# Reading a Basic Helical Face: Swaps in a Three-Helix Minibinder

One tyrosine stands out on this target surface: an aromatic ring at the edge of a helical face crowded with arginine and lysine. The target is the protein component of ribonuclease P from Treponema, part of the enzyme that trims the leading end of precursor tRNAs. The binder is an 80-residue bundle of three helices.

Target sequence: MSNFTFSGEERLRDRSCIKAVFQKGLKLSLNGVSLLILPNGLEYNRFLCTFRRGFGSAVMRNRSRRISKEAYRHIKHRLKTGNDIILLVFSEKDSYSLRLEQLTALFLKAKMYNDEAL

Starting design: MSPEVLKAMDEFYDIDDKYMERIVKQAKRKGLDVAEIMEYLDEIFEPLRREIAAGGITVAEAEAILEKAIARLEEAIAEQ

Modelled complex:
């Protein structure tokens, strides 16, 4: 069961790096989610979907992570590189179409799209 | 993404929820590692979601494939 996991290099995992994004990152919010972005000095982005303590059940959190990861995967090739990115989910109302809309709008507000990515 | 593909993605996540909840409940009853089971399910769902997002299969086709994989997993859980 431990075959291919989600790209290990593109997953933000290091607790100190996560803490830095929460402390120093640019924070933008939309109904039900917040996006935090901090330059990381690497040649690629890292992404984490997470929740406040006590949000939902383990199954609900897993679903929200899967939806968010898939929506991010759809967008990621159009983004500037070199950032650690955290999506913090507050709303239990989740759908792929909603998450895609949320991320698309937030990355636009954050000026994260490449000039060449149209 | 076209409105049709977005609708299909949303529909498939409803199916995804149904199977995730069902399998997790069975795994808990058998004392199995729920996190490991969810991770295994993610590996089954992910390629199907990618095909739907690309417009390569319908939700019905994806569910048919999923049903076979889920049936095998349910049998394995039942034998624990």
């Amino acid at each position: 069961m431990s075959n291919f996991t989600f790209s290990g290099e593109e997953r933000l995992r290091d607790r100190s790096c996560i803490k830095a994004v929460f402390q120093k990152g640019l924070k933008l919010s939309l109904n039900g989610v917040s996006l935090l972005i901090l330059p990381n000095g690497l040649e690629y982005n890292r992404f984490l979907c997470t929740f406040r303590r006590g949000f939902g059940s383990a199954v609900m959190r897993n679903r929200s992570r899967r939806i968010s990861k898939e929506a991010y995967r759809h967008i990621k090739h159009r983004l500037k590189t070199g950032n650690d990115i955290i999506l913090l989910v507050f709303s239990e109302k989740d759908s792929y179409s909603l998450r895609l809309e949320q991320l698309t709008a937030l990355f636009l507000k954050a000026k994260m799209y490449n000039d060449e990515a149209l | 993404m076209s409105p049709e593909v977005l609708k299909a993605m949303d529909e498939f996540y409803d199916i995804d929820d149904k199977y995730m909840e069902r399998i997790v409940k069975q795994a808990k009853r058998k004392g199995l590692d729920v996190a490991e089971i969810m991770e295994y399910l993610d590996e089954i769902f992910e390629p199907l979601r990618r095909e739907i997002a690309a417009g390569g299969i319908t939700v019905a086709e994806a569910e048919a494939i999923l049903e076979k994989a889920i049936a095998r997993l349910e049998e394995a859980i039942a034998e624990q």

The tyrosine is the target's Tyr96. Near it lie Ser97 and His74, then the charged stretch of Arg63, Arg66, Lys69, Glu70 and Arg73, and a greasier patch at Ala58 and Val59 beside Asn62. The binder meets this face with its helices 1 and 2. Structures and outcomes alike are computed, not measured: each ranking reflects how favorably a structure prediction model rates a variant's interface.

Each round is compared with the running best, which at first is the starting design.

## Round 1: Met9Gln + Tyr40Gln + Arg50Ala

In the binder's helix 1, Met9 lies against the target's Glu70 and Tyr96. In helix 2, Tyr40 has no steady target contact, and Arg50 sits near the target's Arg73, positive facing positive.

The trio ranks worse, so the starting design stays. The model no longer places the interface confidently, leaving no new contacts to read. Trading Met9's greasy side chain for a polar one may contribute, but three swaps together cannot be separated.

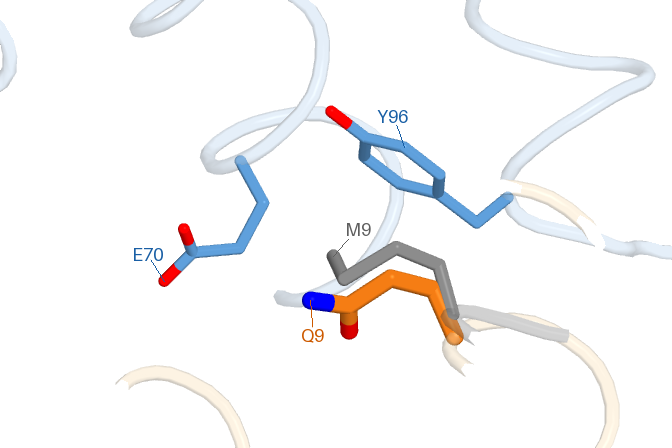
Met9Gln near the target's Glu70 and Tyr96, with the old side chain in gray, the new one in orange and the target's residues in blue. Only one of the repeated predictions is pictured each time, with dashes for its possible hydrogen bonds; the discussion ignores those that don't recur across predictions.

## Round 2: Tyr40Lys

This swap puts a positive charge at binder position 40 in helix 2, where tyrosine has no steady contact with the target.

It ranks level with the starting design, which is kept. Lys40 finds no steady partner either, which probably explains the small effect. Elsewhere, the binder's Glu46 loses its salt bridge with the target's Arg73.

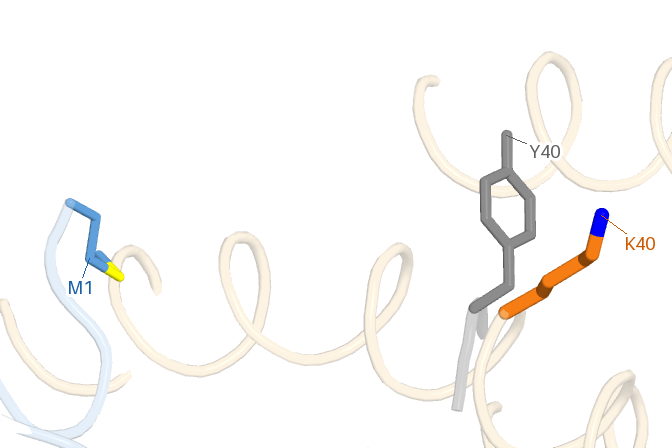
Tyr40Lys, drawn with the target's Met1.

## Round 3: Leu6Phe + Asp42Glu

Leu6, in helix 1 of the binder, nestles against the target's Tyr96 and Ser97. Asp42, in helix 2, forms a salt bridge with the target's Arg66.

The pair ranks far worse, and the starting design stands. No reliable interface is modelled, so the contacts offer no explanation. Both swaps enlarge a side chain, and either may be hard to accommodate.

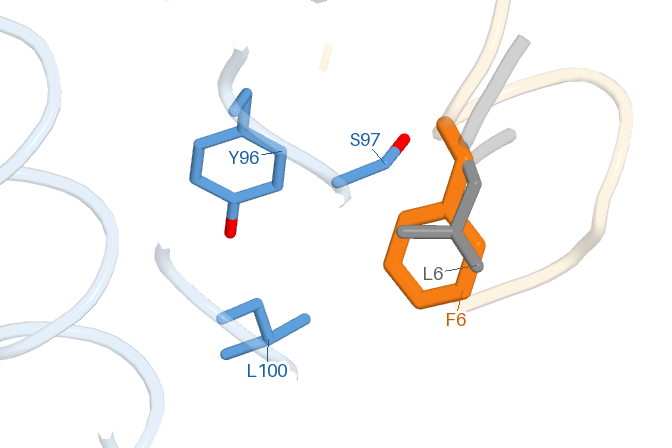
Leu6Phe beside the target's Tyr96, Ser97 and Leu100.

## Round 4: Asp42Asn

Here the same Asp42 changes alone, to a side chain of similar size without the charge.

The swap underperforms the starting design in silico and is not carried forward. Asn42 hydrogen-bonds to the target's Asn62 and Arg66, and the binder's Asp14 gains a salt bridge with Arg63. On paper that looks like a fair exchange; losing the charge opposite Arg66 may still cost something in this version of the binder.

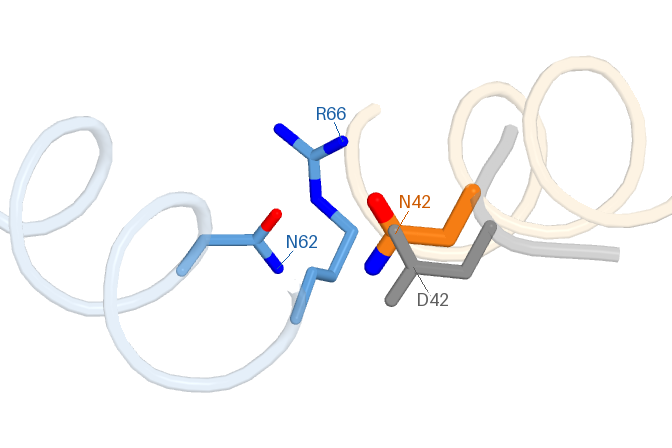
Asp42Asn near the target's Asn62 and Arg66.

## Round 5: Asp17Thr

Asp17, in the binder's helix 1, pairs its negative charge with the target's Arg63. Threonine is uncharged but can still hydrogen-bond.

The model forecasts a large gain, and Asp17Thr enters the running best. Thr17 hydrogen-bonds to Arg63 and lies against it, while the binder's Asp14 now supplies a salt bridge to the same arginine. Tyr13 adds a backbone hydrogen bond to Arg63 and a contact with Arg66. Arg63 thus keeps a charged partner, though that alone does not account for so large a change: the Asp14 bridge also appeared in round 4.

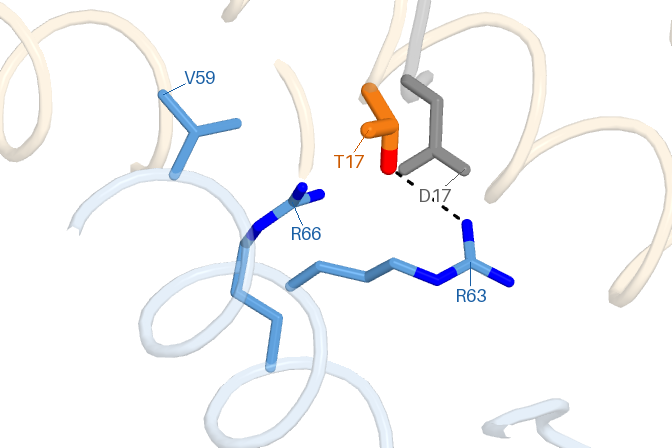
Asp17Thr among the target's Val59, Arg63 and Arg66.

## Round 6: Asp16Glu + Gln26Ile + Glu61Lys

Asp16, in helix 1 of the binder, forms a salt bridge with the target's Arg66. Gln26, also in helix 1, and Glu61, in helix 3, have no steady target contacts.

The trio ranks about even, so the running best is unchanged. Glu16 keeps the salt bridge and also rests against Arg66; the other two positions remain without steady contacts. Conserved charge at position 16 fits the flat result.

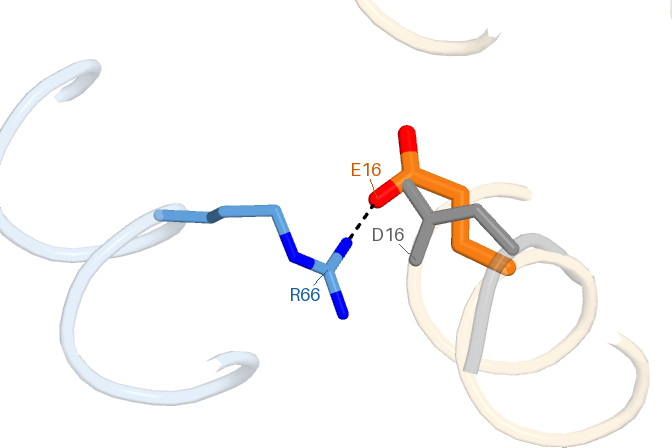
Asp16Glu facing the target's Arg66.

## Round 7: Arg49Asp

The binder's Arg49, in helix 2, lies close to the target's Arg66, two positive charges side by side. The swap reverses the binder's charge.

This version ranks better and becomes the running best. Asp49 forms a salt bridge with Arg66, and the binder's Glu46 gains one with the target's Lys69. Replacing a likely repulsion with an attraction is a plausible reason.

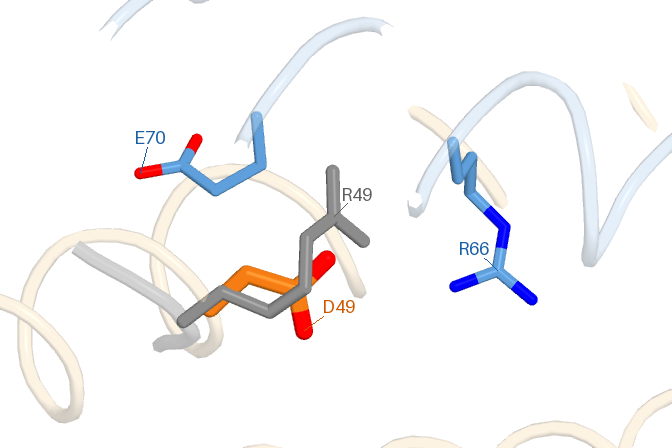
Arg49Asp near the target's Arg66 and Glu70.

## Round 8: Glu21Ser + Met38Phe + Phe45Tyr

In the binder's helix 1, Glu21 rests on the target's Val59. In helix 2, Met38 covers Ala58, Val59 and Asn62, while Phe45 lies against Arg66.

Together the swaps bring a predicted loss, and the running best holds. Phe38 and Tyr45 keep their predecessors' contacts, but Ser21 has only a faint touch on Val59. Asp42 loses its hydrogen bond to Asn62 and its salt bridge with Arg66, and Asp49 ends up near Glu70, negative beside negative. Weaker charge pairing may explain the drop, but no single swap can be blamed.

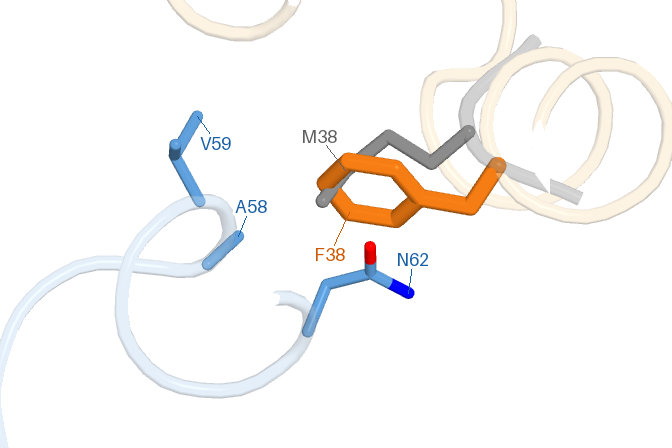
Met38Phe over the target's Ala58, Val59 and Asn62.

## Round 9: Phe12Trp + Tyr13Phe

Both residues are in the binder's helix 1. Phe12 has no steady target contact. Tyr13 lies against the target's Arg66, Ile67 and Tyr96, and its backbone hydrogen-bonds to Arg63.

The pair outperforms the running best in silico and replaces it. Phe13 keeps all those contacts and adds Glu70, which Met9 and Asp49 now touch as well, although Asp49 shares its negative charge. Since Tyr13's hydroxyl had no recorded hydrogen bond to the target, losing it may cost little. Trp12 still lacks a steady contact, and the two effects remain unseparated.

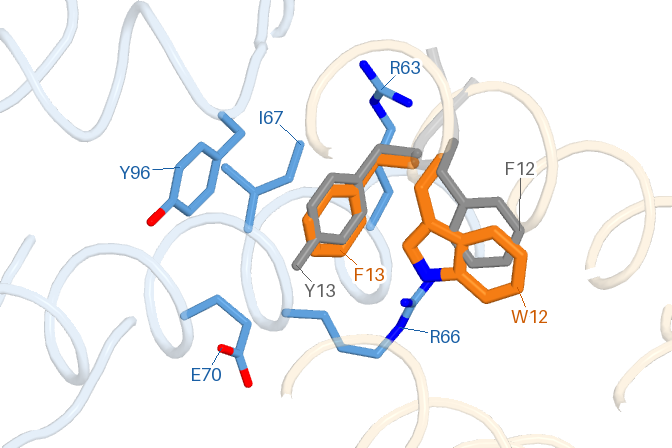
Tyr13Phe and Phe12Trp, with the target's Arg63, Arg66, Ile67, Glu70 and Tyr96.

## Round 10: Phe13Ser + Glu46Tyr

Phe13 now offers its aromatic ring to the target's Arg66, Ile67, Glu70 and Tyr96. Glu46, in the binder's helix 2, forms a salt bridge with Lys69.

The pair ranks worse, leaving the running best in place. Ser13 hydrogen-bonds to Arg63 but touches only Ile67 otherwise. Tyr46 lies against Arg66 and Lys69 without a salt bridge. Lost aromatic surface and lost charge are both candidate causes.

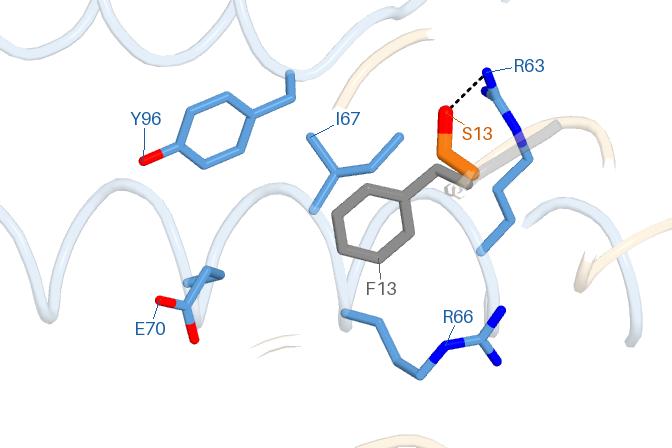
Phe13Ser with the target's Arg63, Arg66, Ile67, Glu70 and Tyr96.

## Round 11: Asp42Asn

The swap from round 4 returns in a changed binder. Asp42 now hydrogen-bonds to the target's Asn62 and forms a salt bridge with Arg66.

This time it ranks on a par with the running best, which is retained. Asn42 keeps the hydrogen bond and rests against Arg66, while Met9 loses its contact with Glu70. Asp49, absent in round 4, also pairs with Arg66 and may make the charge at position 42 less necessary.

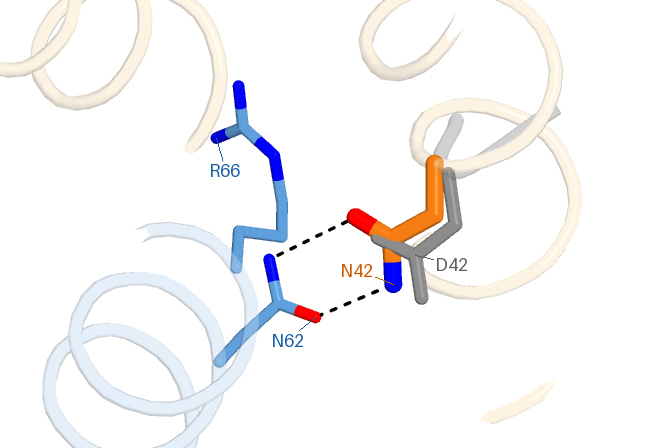
Asp42Asn beside the target's Asn62 and Arg66 in the updated binder.

## Round 12: Glu46Asp

Glu46, in the binder's helix 2, holds a salt bridge with the target's Lys69. Aspartate carries the same charge on a shorter side chain.

The ranking barely moves, and the running best stays. Asp46 forms the same salt bridge, so retained charge is the likely reason.

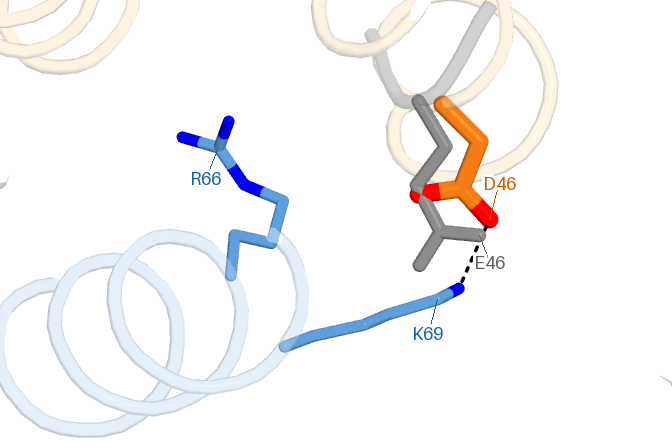
Glu46Asp near the target's Arg66 and Lys69.

## Round 13: Met9Leu + Asp42Ser

Met9 touches the target's Glu70 and Tyr96; Asp42 engages Asn62 and Arg66.

The pair is predicted to be neutral, so neither swap is carried forward. Leu9 keeps Tyr96 but not Glu70, and Ser42 keeps the Asn62 hydrogen bond but not the salt bridge. A greasy residue at 9 and a small polar one at 42 appear sufficient, unless opposing effects cancel.

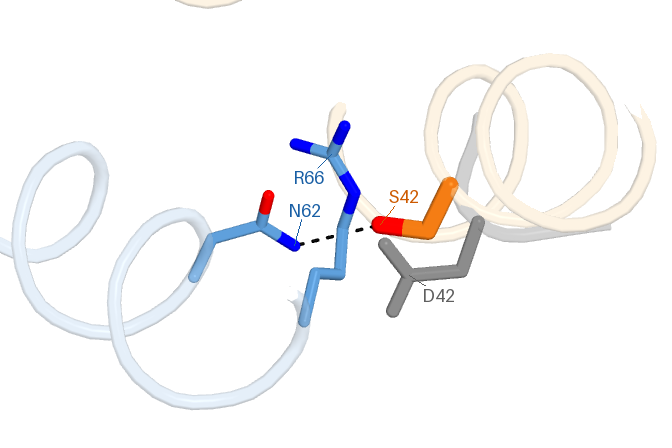
Asp42Ser near the target's Asn62 and Arg66.

## Round 14: Asp42Tyr

The same Asp42, with its hydrogen bond to Asn62 and salt bridge to Arg66, gives way to a large aromatic residue.

Again the ranking is about the same, and the running best stands. Tyr42 lies against Arg66 but forms neither earlier polar bond. Phe13 gains contact with Arg63, Met20 with Asn62 and Asp49 with Arg66, while Val24 loses Val59. These scattered gains may offset the losses.

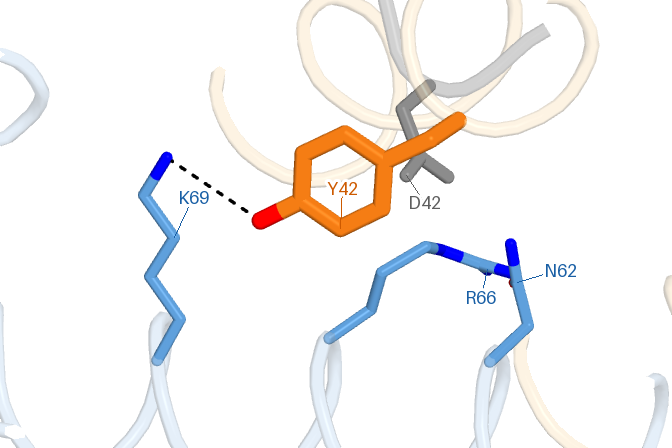
Asp42Tyr among the target's Asn62, Arg66 and Lys69.

## Round 15: Asp10Asn

Asp10, in the binder's helix 1, hydrogen-bonds through its side chain to the backbone of the target's Tyr96 and Ser97, and to Ser97's side chain.

The swap makes no clear predicted difference, and the running best is kept. Asn10 reproduces every one of those bonds, suggesting that hydrogen-bonding ability matters more here than charge.

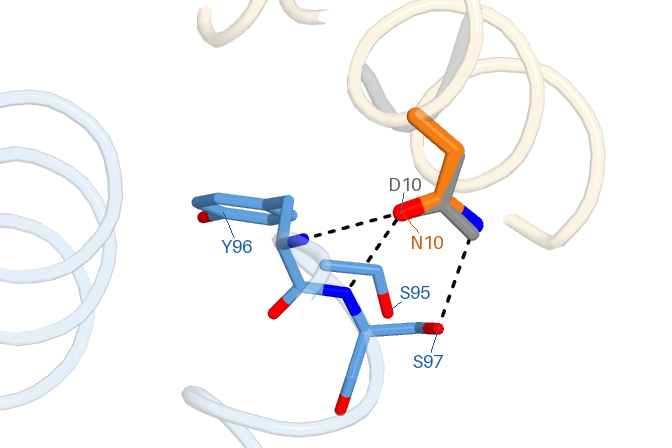
Asp10Asn at the target's Ser95, Tyr96 and Ser97.

## Round 16: Asp14Glu

Asp14, in helix 1 of the binder, forms a salt bridge with the target's Arg63. Glutamate is longer, with the same charge.

It ranks level, so the running best does not change. The salt bridge persists, which probably accounts for the result, even though Phe13's backbone hydrogen bond to Arg63 disappears.

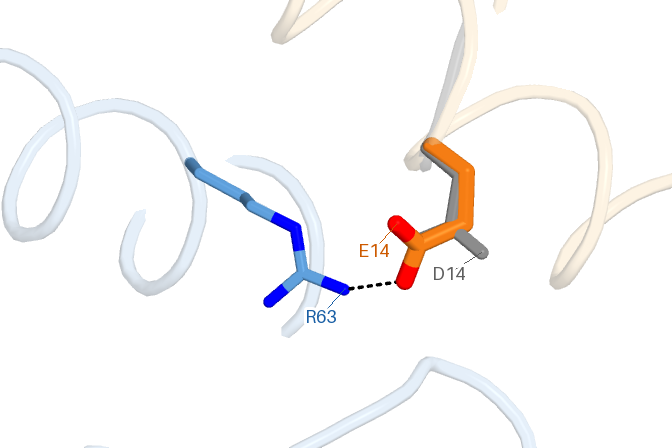
Asp14Glu facing the target's Arg63.

## Round 17: Phe13Ser

Half of round 10 is now tested alone: Phe13, with its contacts to Arg66, Ile67, Glu70 and Tyr96, becomes serine.

By itself the swap ranks worse, and phenylalanine stays. Ser13 gains a hydrogen bond to Arg63 and keeps Ile67, but loses the other three side-chain contacts. The new polar bond probably does not repay the lost aromatic surface.

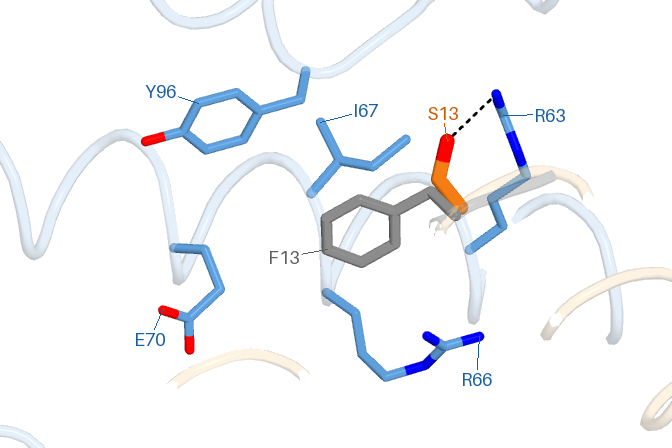
Phe13Ser alone, with the target's Arg63, Arg66, Ile67, Glu70 and Tyr96.

## Round 18: Phe13His + Asp42Glu

Histidine keeps a ring at position 13 but makes it more polar. Glutamate at 42 lengthens the side chain that engages Asn62 and Arg66.

The pair underperforms the running best, which remains. His13 hydrogen-bonds to Arg66 but loses Glu70 and Tyr96; Glu42 makes only marginal contact with Asn62 and Arg66. Either change could contribute.

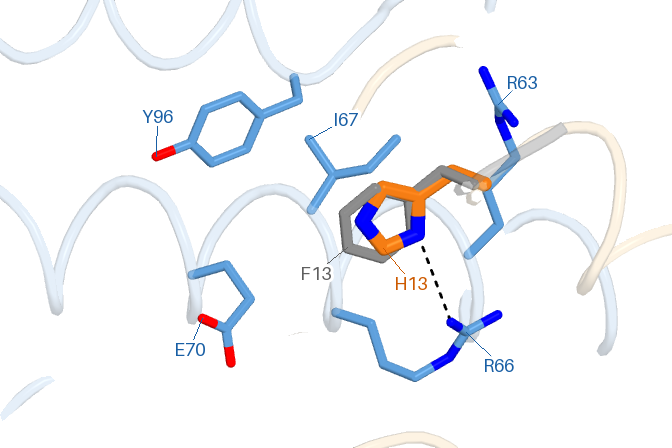
Phe13His near the target's Arg63, Arg66, Ile67, Glu70 and Tyr96.

## Round 19: Asp16Ser + Asp42Asn + Phe45Leu

Three binder residues around the target's Arg66 change together. Asp16 and Asp42 each hold a salt bridge with it, Asp42 also hydrogen-bonds to Asn62, and Phe45 lies against Arg66.

The trio ranks better and becomes the running best. Ser16 hydrogen-bonds to Arg66, Asn42 keeps Asn62, and Leu45 still covers Arg66. With Asp49 still paired to that arginine, the extra negative charges may be dispensable. Asp42Asn alone was neutral in round 11, so the gain probably needs Ser16, Leu45 or the combination.

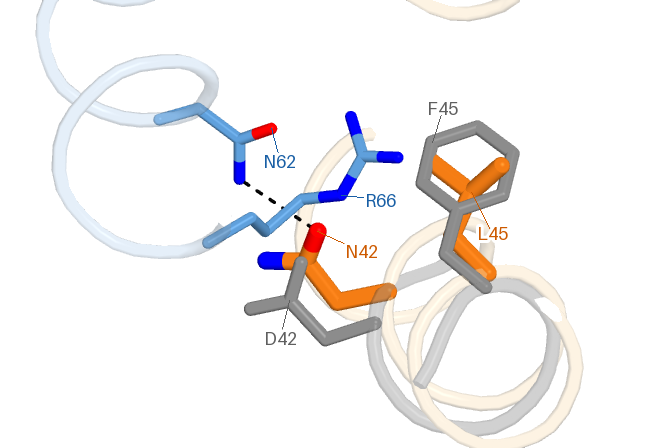
Asp42Asn and Phe45Leu around the target's Asn62 and Arg66.

## The final design

The last running best is the overall best. It combines Phe12Trp, Tyr13Phe, Asp16Ser, Asp17Thr, Asp42Asn, Phe45Leu and Arg49Asp, ranks far better than the starting design, and has a confidently modelled interface. Whether it binds in reality is unknown.

Final design: MSPEVLKAMDEWFDISTKYMERIVKQAKRKGLDVAEIMEYLNEILEPLDREIAAGGITVAEAEAILEKAIARLEEAIAEQ

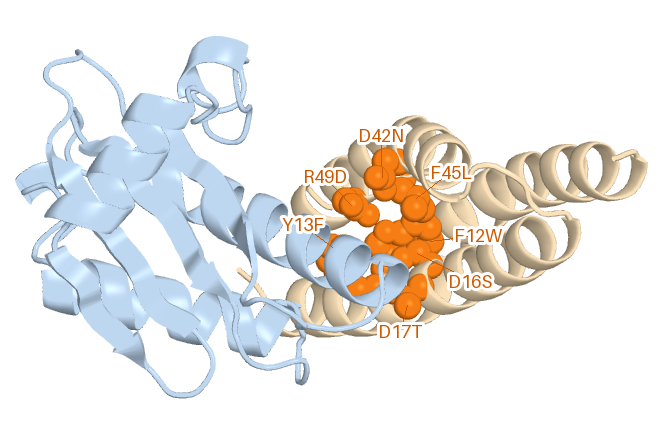
The whole final complex, with the target in pale blue, the binder in pale orange and the side chains that differ from the start as orange spheres.

## What this target wants from a binder

The predictions favor a greasy anchor around Tyr96. Position 13 carries much of it: phenylalanine suits the site, while serine alone ranks worse. Position 9 seems to want a greasy side chain, methionine or leucine, and Leu6 is best left in place, though its only replacement was tested alongside another swap. Position 10 needs a hydrogen-bonding side chain for Tyr96 and Ser97; aspartate and asparagine serve equally.

Along the basic stretch, the predictions favor well-placed negative charges over as many as possible. Acids at 14, 46 and 49 answer Arg63, Lys69 and Arg66, while threonine at 17 outranks aspartate. Position 42 tolerates asparagine, and apparently serine or tyrosine, once Asp49 is present; glutamate there appears only in losing pairs. Serine at 16 and leucine at 45 belong to a winning trio, so their separate worth is unsettled. Met38 suits the patch around Val59, but its replacement was never isolated.

The clearest things to avoid are a positive charge at 49, beside Arg66, and a small polar residue at 13. Arg50 still sits near Arg73 in the final design, an unresolved clash of like charges that deserves a test of its own.